# Side-chain replacements in a minibinder against a bacterial nucleotidyltransferase domain protein

The target was a bacterial protein containing a polymerase beta nucleotidyltransferase domain.

Target sequence: MSNIFPEFDENGDLPVGIYEATLQEILERFGNGSLQRQLVSQRLKKIFRLAQSTNQLRRFIIYGSFVTDKQNPNDVDIFLVMGDDFDKKSLQGDVKRIFEHLESETDIGASIFWMLKSSVALDEKTFVEGWQIKRGRNRRGIVEVKINDSK

Starting binder sequence: MNSFLLLINEEQYEDAKDRLEPFKFIKEIIEDQMEEVAKNPESNKEIARKLKVAKEQVEEKIEYLEQIIAHYESRQ

Structure prediction before any mutation:
């Protein structure tokens, strides 16, 4: 378990790749480096629980500065693939809020974007890997939360 | 939103510029796929509808990020 994530490269990024891990493993690596990281980690935990509660979560991708060496990332960047039976209009309360495009940034402190599985199915690899892109057309590693990890 | 824009600092500006890049790339992918599915409109009607919704959501995110960037730069 200690080798799930390689060391950050010279730019403070994970090497290019998608690193699949449990939420607990992700929080052990990225969640304790500062008070800000601890606060963002509580938001991440809540977001994952809420997304799982829909029973339509298929992929949960974390990208951006939270999964870099940045000391105090402002928030967490998340991309979700939802199953085709997912219906945002049937949701209520906090669960609905994580799927509201601007409300998630103002109310939850996270940047969340989501797509239906069928919308990405033509080239799902390219959609998911696209979140590796940073300025200058360079790429950096991203993290995927294991969905079927009941522990 | 205007009050939020008045308080944007340099770090939020740089974060917005970083976030904009993957969304621009994702928009291009969606547009390419919309063109492909349009070649068989009867068989691809539902996927075309879903891609249009996804494109609109990406455009809203891009506009939000571009507003942050433009506002900060106008103050410099």
């Amino acid at each position: 378990m200690s080798n799930i994530f390689p060391e950050f490269d010279e730019n403070g990024d994970l090497p290019v790749g998608i690193y699949e891990a449990t939420l607990q493993e992700i929080l052990e690596r990225f969640g304790n480096g500062s008070l800000q990281r601890q606060l963002v980690s509580q938001r991440l935990k809540k977001i994952f629980r809420l997304a799982q509660s829909t029973n339509q979560l298929r992929r949960f991708i974390i990208y951006g500065s939270f999964v870099t060496d940045k000391q105090n990332p402002n928030d967490v960047d998340i991309f979700l693939v939802m199953g085709d039976d997912f219906d945002k209009k049937s949701l209520q309360g906090d669960v609905k809020r994580i799927f509201e495009h601007l409300e998630s940034e103002t109310d939850i402190g996270a940047s969340i974007f989501w797509m239906l599985k069928s919308s990405v199915a033509l080239d799902e690899k390219t959609f998911v890997e696209g979140w590796q892109i940073k300025r200058g057309r360079n790429r950096r590693g991203i993290v995927e939360v294991k969905i079927n990890d009941s522990k | 939103m205007n009050s939020f824009l008045l308080l944007i600092n340099e770090e939020q500006y740089e974060d917005a510029k970083d976030r904009l890049e993957p969304f621009k790339f994702i928009k291009e992918i969606i547009e390419d796929q919309m063109e492909e599915v349009a070649k068989n409109p009867e068989s691809n009607k539902e996927i075309a509808r879903k891609l249009k919704v996804a494109k609109e959501q990406v455009e809203e995110k891009i506009e939000y990020l571009e507003q942050i960037i433009a506002h900060y730069e106008s103050r410099q």

The site combined a largely hydrophobic patch (target F113, M115, F127 and W131) with charged surroundings (target K70, D75, D77, E105 and R135). The 76-residue binder met it with two helices. Every structure and binding effect described here came from a computer model, so each is an informed estimate and none was measured.

Each mutant was built from, and compared with, the best design so far, called the template.

## F25→L and K50→W

In binder helix 1, F25 rested on target G130 and I133. In helix 2, K50 touched target L116 and hydrogen-bonded to S118. The mutant replacing both was predicted to keep its affinity, and the template stayed. Leucine covered the same residues, while tryptophan retained L116 without the hydrogen bond, suggesting that the bond was dispensable.

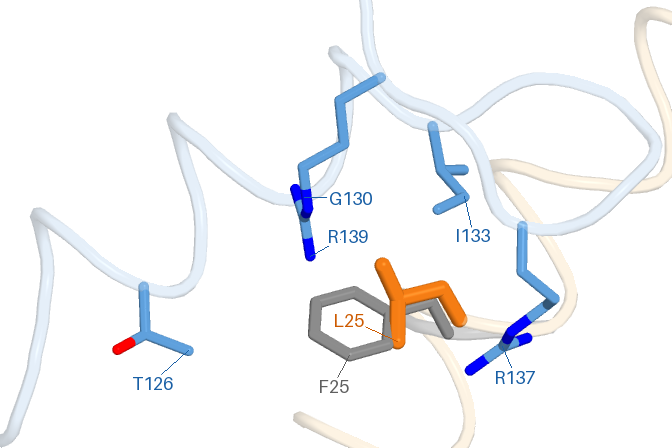
F25→L beside target G130 and I133, with the old side chain gray, the new one orange and target residues blue. The close-ups each come from a single predicted structure, whose polar contacts are dashed; a bond that most other predictions lack is treated as absent in the text.

## E11→S and K17→L

Binder E11 formed a salt bridge with target K70, and K17 lay against the like-charged target R135. For modelled binding, this pair of replacements was beneficial, and the mutant became the template. Serine hydrogen-bonded to target N74, leucine kept the R135 contact without a charge, and binder E21 and F25 reached target R137. A smaller residue at position 11 may have suited the target loop, but neither replacement was tested alone.

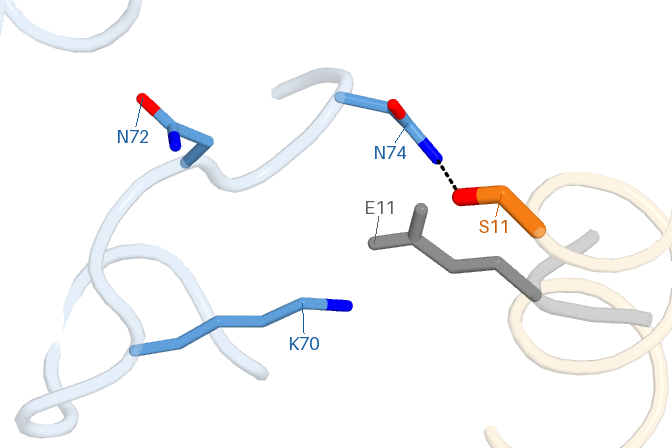
E11→S with target K70, N72 and N74.

## L17→I, R19→E and E60→A

Binder L17 touched target R135, R19 formed salt bridges with D75 and D77, and E60, in helix 2, touched L102. Calculations indicated that the replacements were neutral toward complex formation. Isoleucine kept the R135 contact, alanine made no lasting contact, and glutamate sat near the acidic target D75, D77 and E105. The contacts did not explain why this charge reversal was tolerated.

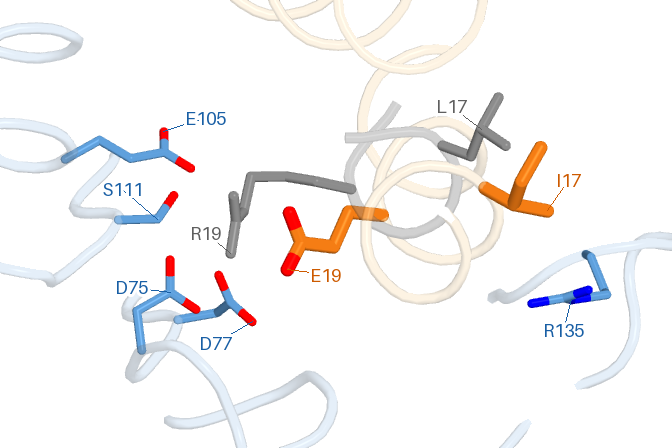
R19→E and L17→I with target D75, D77 and R135.

## Q12→E and K61→F

Binder Q12 grazed target N74, while K61 bonded to target E105 and the H101 backbone. This mutant was expected to bind about as well as the template. Glutamate settled against N74, and phenylalanine against target H101 and F113. Aromatic packing may have offset the lost polar bonds.

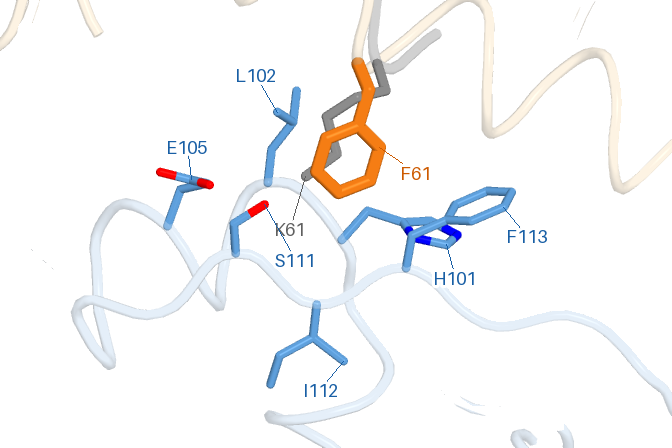
K61→F with target H101, E105 and F113.

## F25→V and E46→K

Binder F25 covered target G130, I133 and R137, whereas E46, in helix 2, had no persistent partner. The replacements were neutral for predicted binding. Valine retained I133 and R137, and lysine also found no partner. Position 25 apparently did not need a ring.

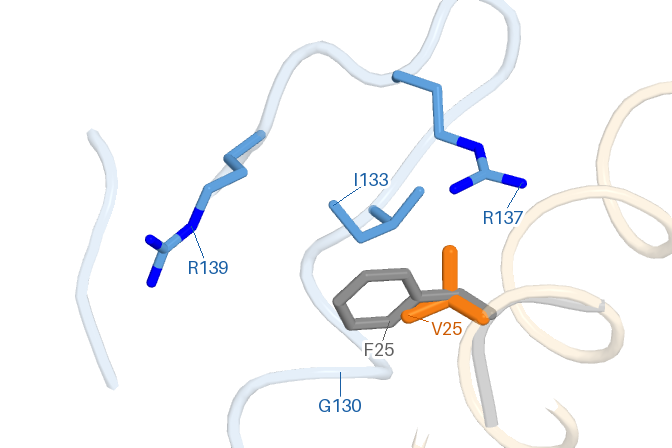
F25→V with target G130, I133 and R137.

## V37→M and K50→E

Binder V37, in helix 1, brushed target L122, and K50 hydrogen-bonded to S118. In the calculations, these replacements neither favored nor disfavored the complex. Methionine reached L122 and glutamate lay against L116, while binder E21 and F25 lost target R137. Gains and losses may have balanced.

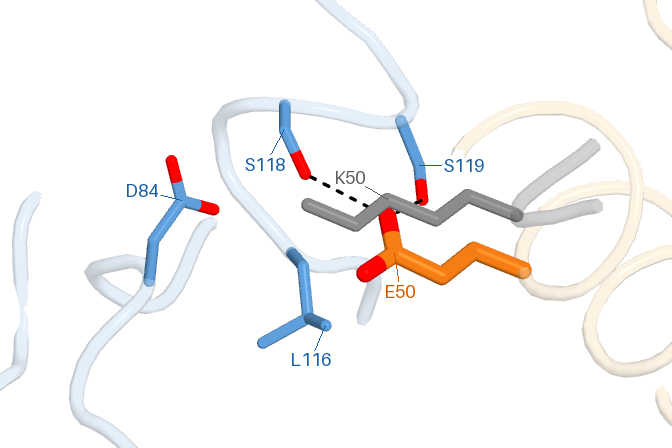
K50→E with target D84, L116 and S118.

## S11→P, R19→L and F25→H

Binder S11 hydrogen-bonded to target N74, R19 engaged D75, D77 and S111, and F25 covered G130, I133 and R137. The triple mutant retained its predicted affinity. Proline bonded to N74 through its backbone, leucine met target Y63, and histidine kept G130 and I133. The salt bridges of R19 again seemed replaceable.

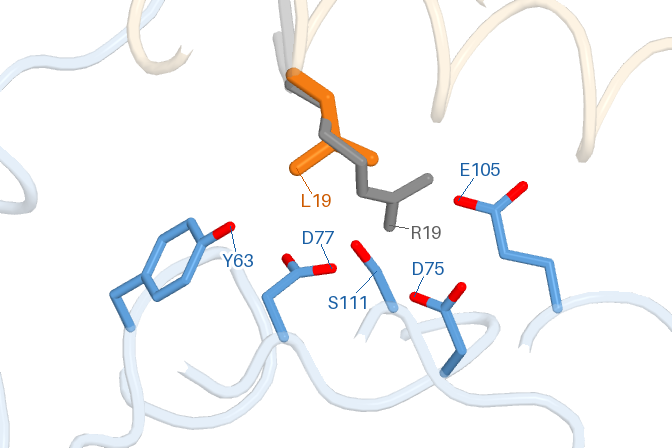
R19→L with target Y63, D75 and D77.

## L17→R, F25→Y and K50→I

Binder L17 touched target R135, F25 lay over G130, I133 and R137, and K50 bonded to S118. As far as modelled binding went, the replacements were neutral. Tyrosine added a hydrogen bond to target R139, and isoleucine touched S119. Arginine restored a positive charge beside R135, which cast doubt on charge relief as the reason for the earlier gain.

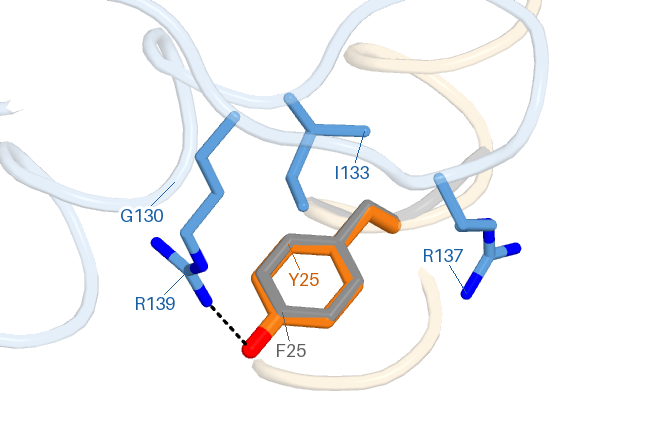
F25→Y with target I133, R137 and R139.

## R19→Q, Q57→S and V58→M

Binder R19 paired with target D75 and D77. In helix 2, Q57 and V58 both touched target F113, and Q57 also met H101. The calculations showed no clear change in complex formation. Glutamine hydrogen-bonded to target Y63, D77 and S111, and serine to H101, perhaps compensating for the salt bridges. Positions 57 and 58 both stayed against F113.

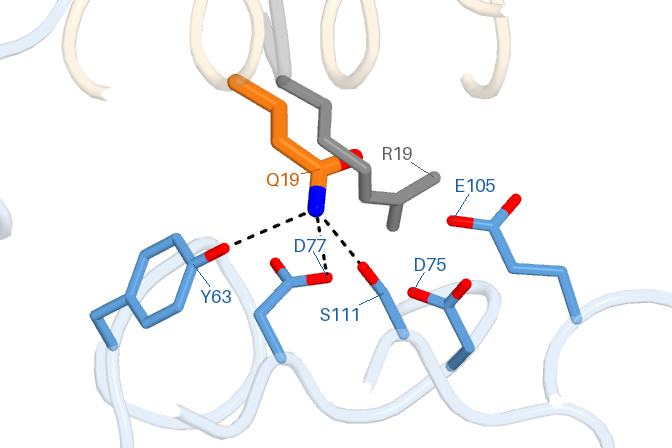
R19→Q with target Y63, D77 and S111.

## P22→T, I29→L and I47→T

In helix 1, binder P22 rested on target W131, and I29 on T126 and F127. In helix 2, I47 touched target S119. This mutant gained predicted affinity and became the template, carrying all three replacements forward.

T22 kept W131 and added a hydrogen bond to the target I133 backbone. L29 preserved the isoleucine's contacts, T47 only skimmed target S118, and binder S11 gained hydrogen bonds to K70. Threonine can donate hydrogen bonds that proline cannot, and removing a proline may ease a helix. Position 22 was thus a plausible contributor, although its share was not isolated.

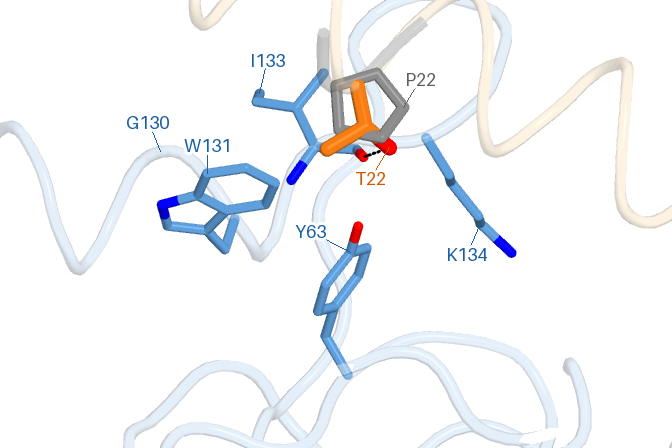
P22→T with target W131 and I133.

## Q12→E, Q33→N and K61→F

Binder Q12 touched target N74, Q33 in helix 1 lay loosely near L122 and F127, and K61 bonded to E105 and S111. The replacements were neutral for computed binding. Glutamate hydrogen-bonded to N74, asparagine contacted L122 and F127, and phenylalanine met H101, L102 and F113. Packing again seemed to substitute for polar bonds at position 61.

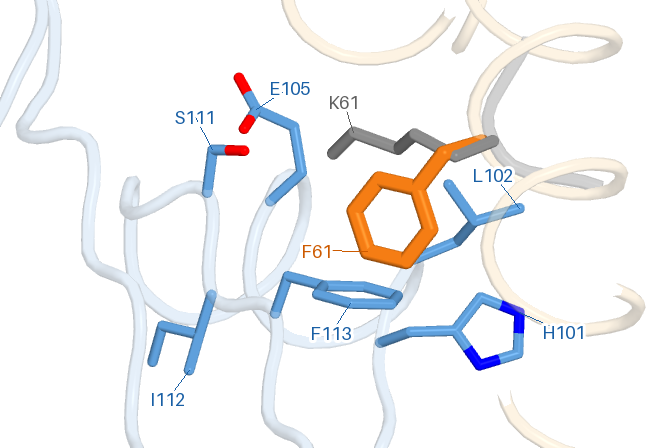
K61→F with target H101, L102 and F113.

## F4→R, Q12→E and K61→F

Binder F4, in a loop, grazed target L102, while Q12 touched N74 and K61 bonded to E105 and S111. Calculations rated this complex about equal to the template's. Arginine found no stable partner, and phenylalanine met H101 and F113. E12 gained a hydrogen bond to N74 as binder S11 lost one, possibly an even exchange.

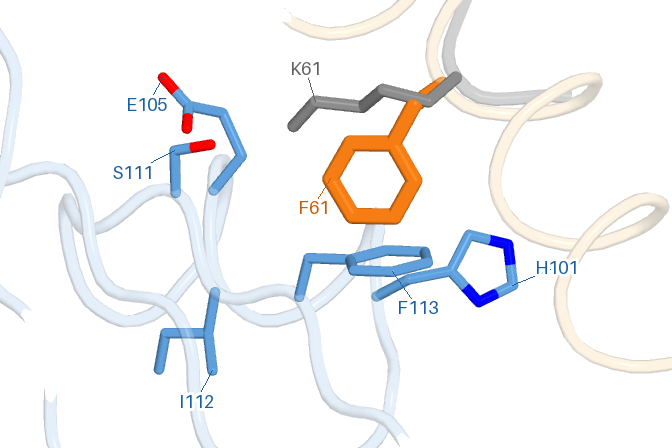
K61→F with target H101, S111 and F113.

## E46→K and K61→F

Binder E46 had no lasting contact, and K61 bonded to target E105 and S111. The mutant was predicted to keep its affinity. K46 stayed clear of the target, and F61 lay against H101, L102 and F113. This was the cleanest indication that either side chain suited position 61.

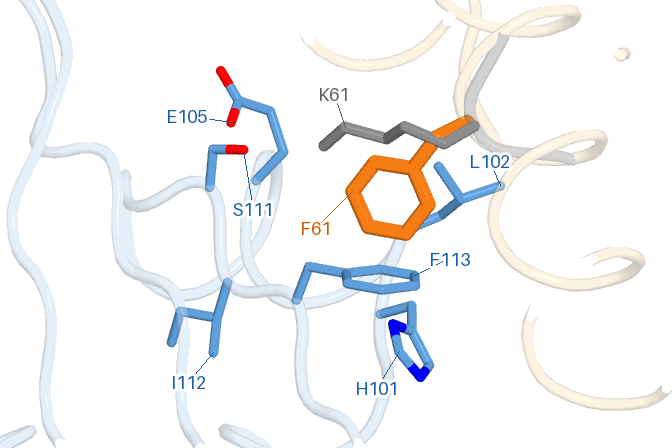
K61→F with target L102, E105 and F113.

## D15→M and L51→E

In helix 1, binder D15 hydrogen-bonded to target S65 and formed a salt bridge with K70, despite the nearby acidic D75. In helix 2, L51 rested on target S119. For predicted binding, the replacements were detrimental, and the template was retained.

Methionine touched N74 and D75 but made neither polar bond, and binder S11 lost its backbone bond to K70. Glutamate scarcely reached S119. The cost may have come from the disrupted polar network, from putting a charge in place of leucine, or from both.

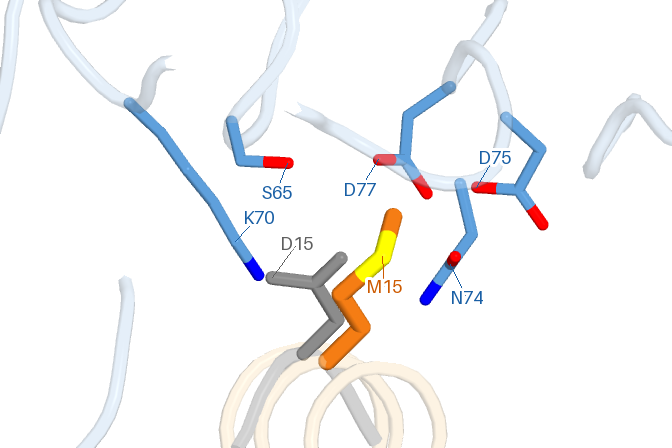
D15→M with target S65, K70, N74 and D75.

## F4→Y, F25→W and A54→V

Binder F4 brushed target L102, F25 covered G130, I133 and R137, and A54, in helix 2, touched M115. Calculations found the replacements neutral toward complex formation. Tyrosine made no persistent contact, and tryptophan covered the same residues as before. Valine added target F113, but binder I30 lost M115, so the extra bulk may only have redistributed the packing.

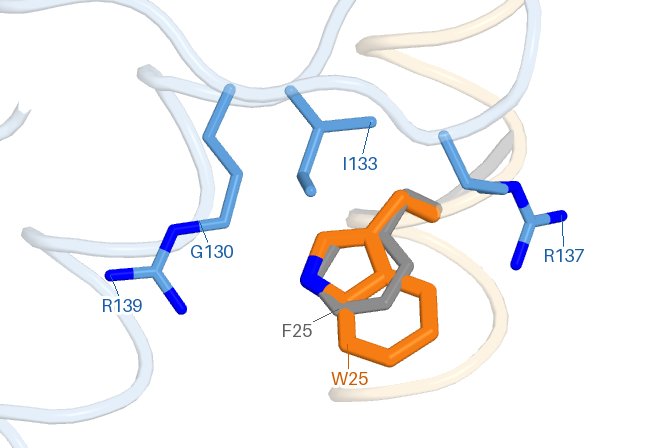
F25→W with target G130, I133 and R137.

## R19→K, K50→G and E60→K

Binder R19 paired with target D75 and D77, K50 engaged D84, L116 and S118, and E60 now had no regular partner. The mutant's expected affinity matched the template's. K19 preserved the salt bridges, K60 reached target H101, and glycine gave up nearly all contact. The side chain at position 50 appeared to contribute little.

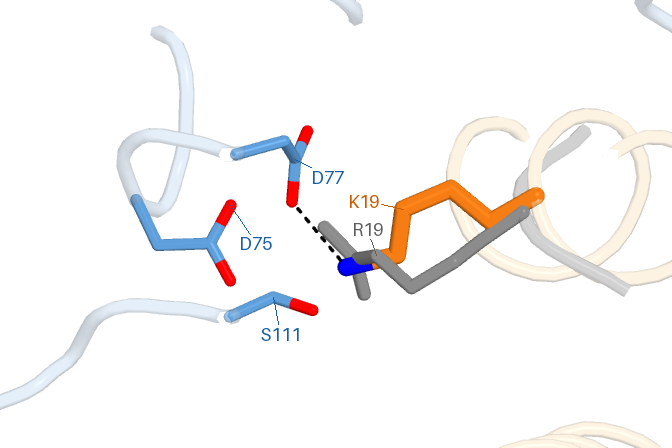
R19→K with target D75, D77 and S111.

## The resulting design

The best design carried E11→S, K17→L, P22→T, I29→L and I47→T. Its predicted binding was far better than that of the starting binder, and its interface was modelled with confidence.

Final binder sequence: MNSFLLLINESQYEDALDRLETFKFIKELIEDQMEEVAKNPESNKETARKLKVAKEQVEEKIEYLEQIIAHYESRQ

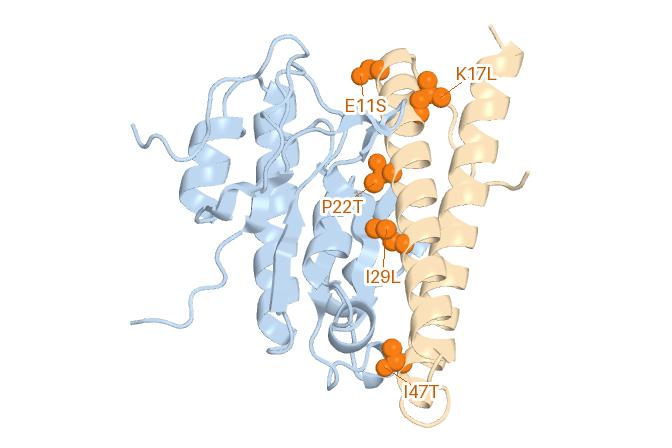
The final complex, with the target pale blue, the binder pale orange and side chains that differ from the start as orange spheres.

## What this target wants from a binder

The predictions favored a hydrophobic face, formed by binder F23, I26, L29 and I30 with A54 and V58, over target F113, M115, F127 and W131. Within it, they favored threonine at position 22, touching W131 and bonding to the I133 backbone. Polar residues flanked this face: binder S11 and D15 at target K70, and the acidic E14, D18, E21 and E28 at target R135, R137 and R140. Several of these positions were never varied and the gains came in groups, so individual roles remained inferences.

The models tolerated varied side chains at binder positions 17, 19, 25 and 50, and either lysine or phenylalanine at 61, but added contacts there brought no clear gain. They disfavored replacing D15 and L51 together with methionine and glutamate, so the cautious choice was to keep an acidic residue at 15 and a nonpolar one at 51.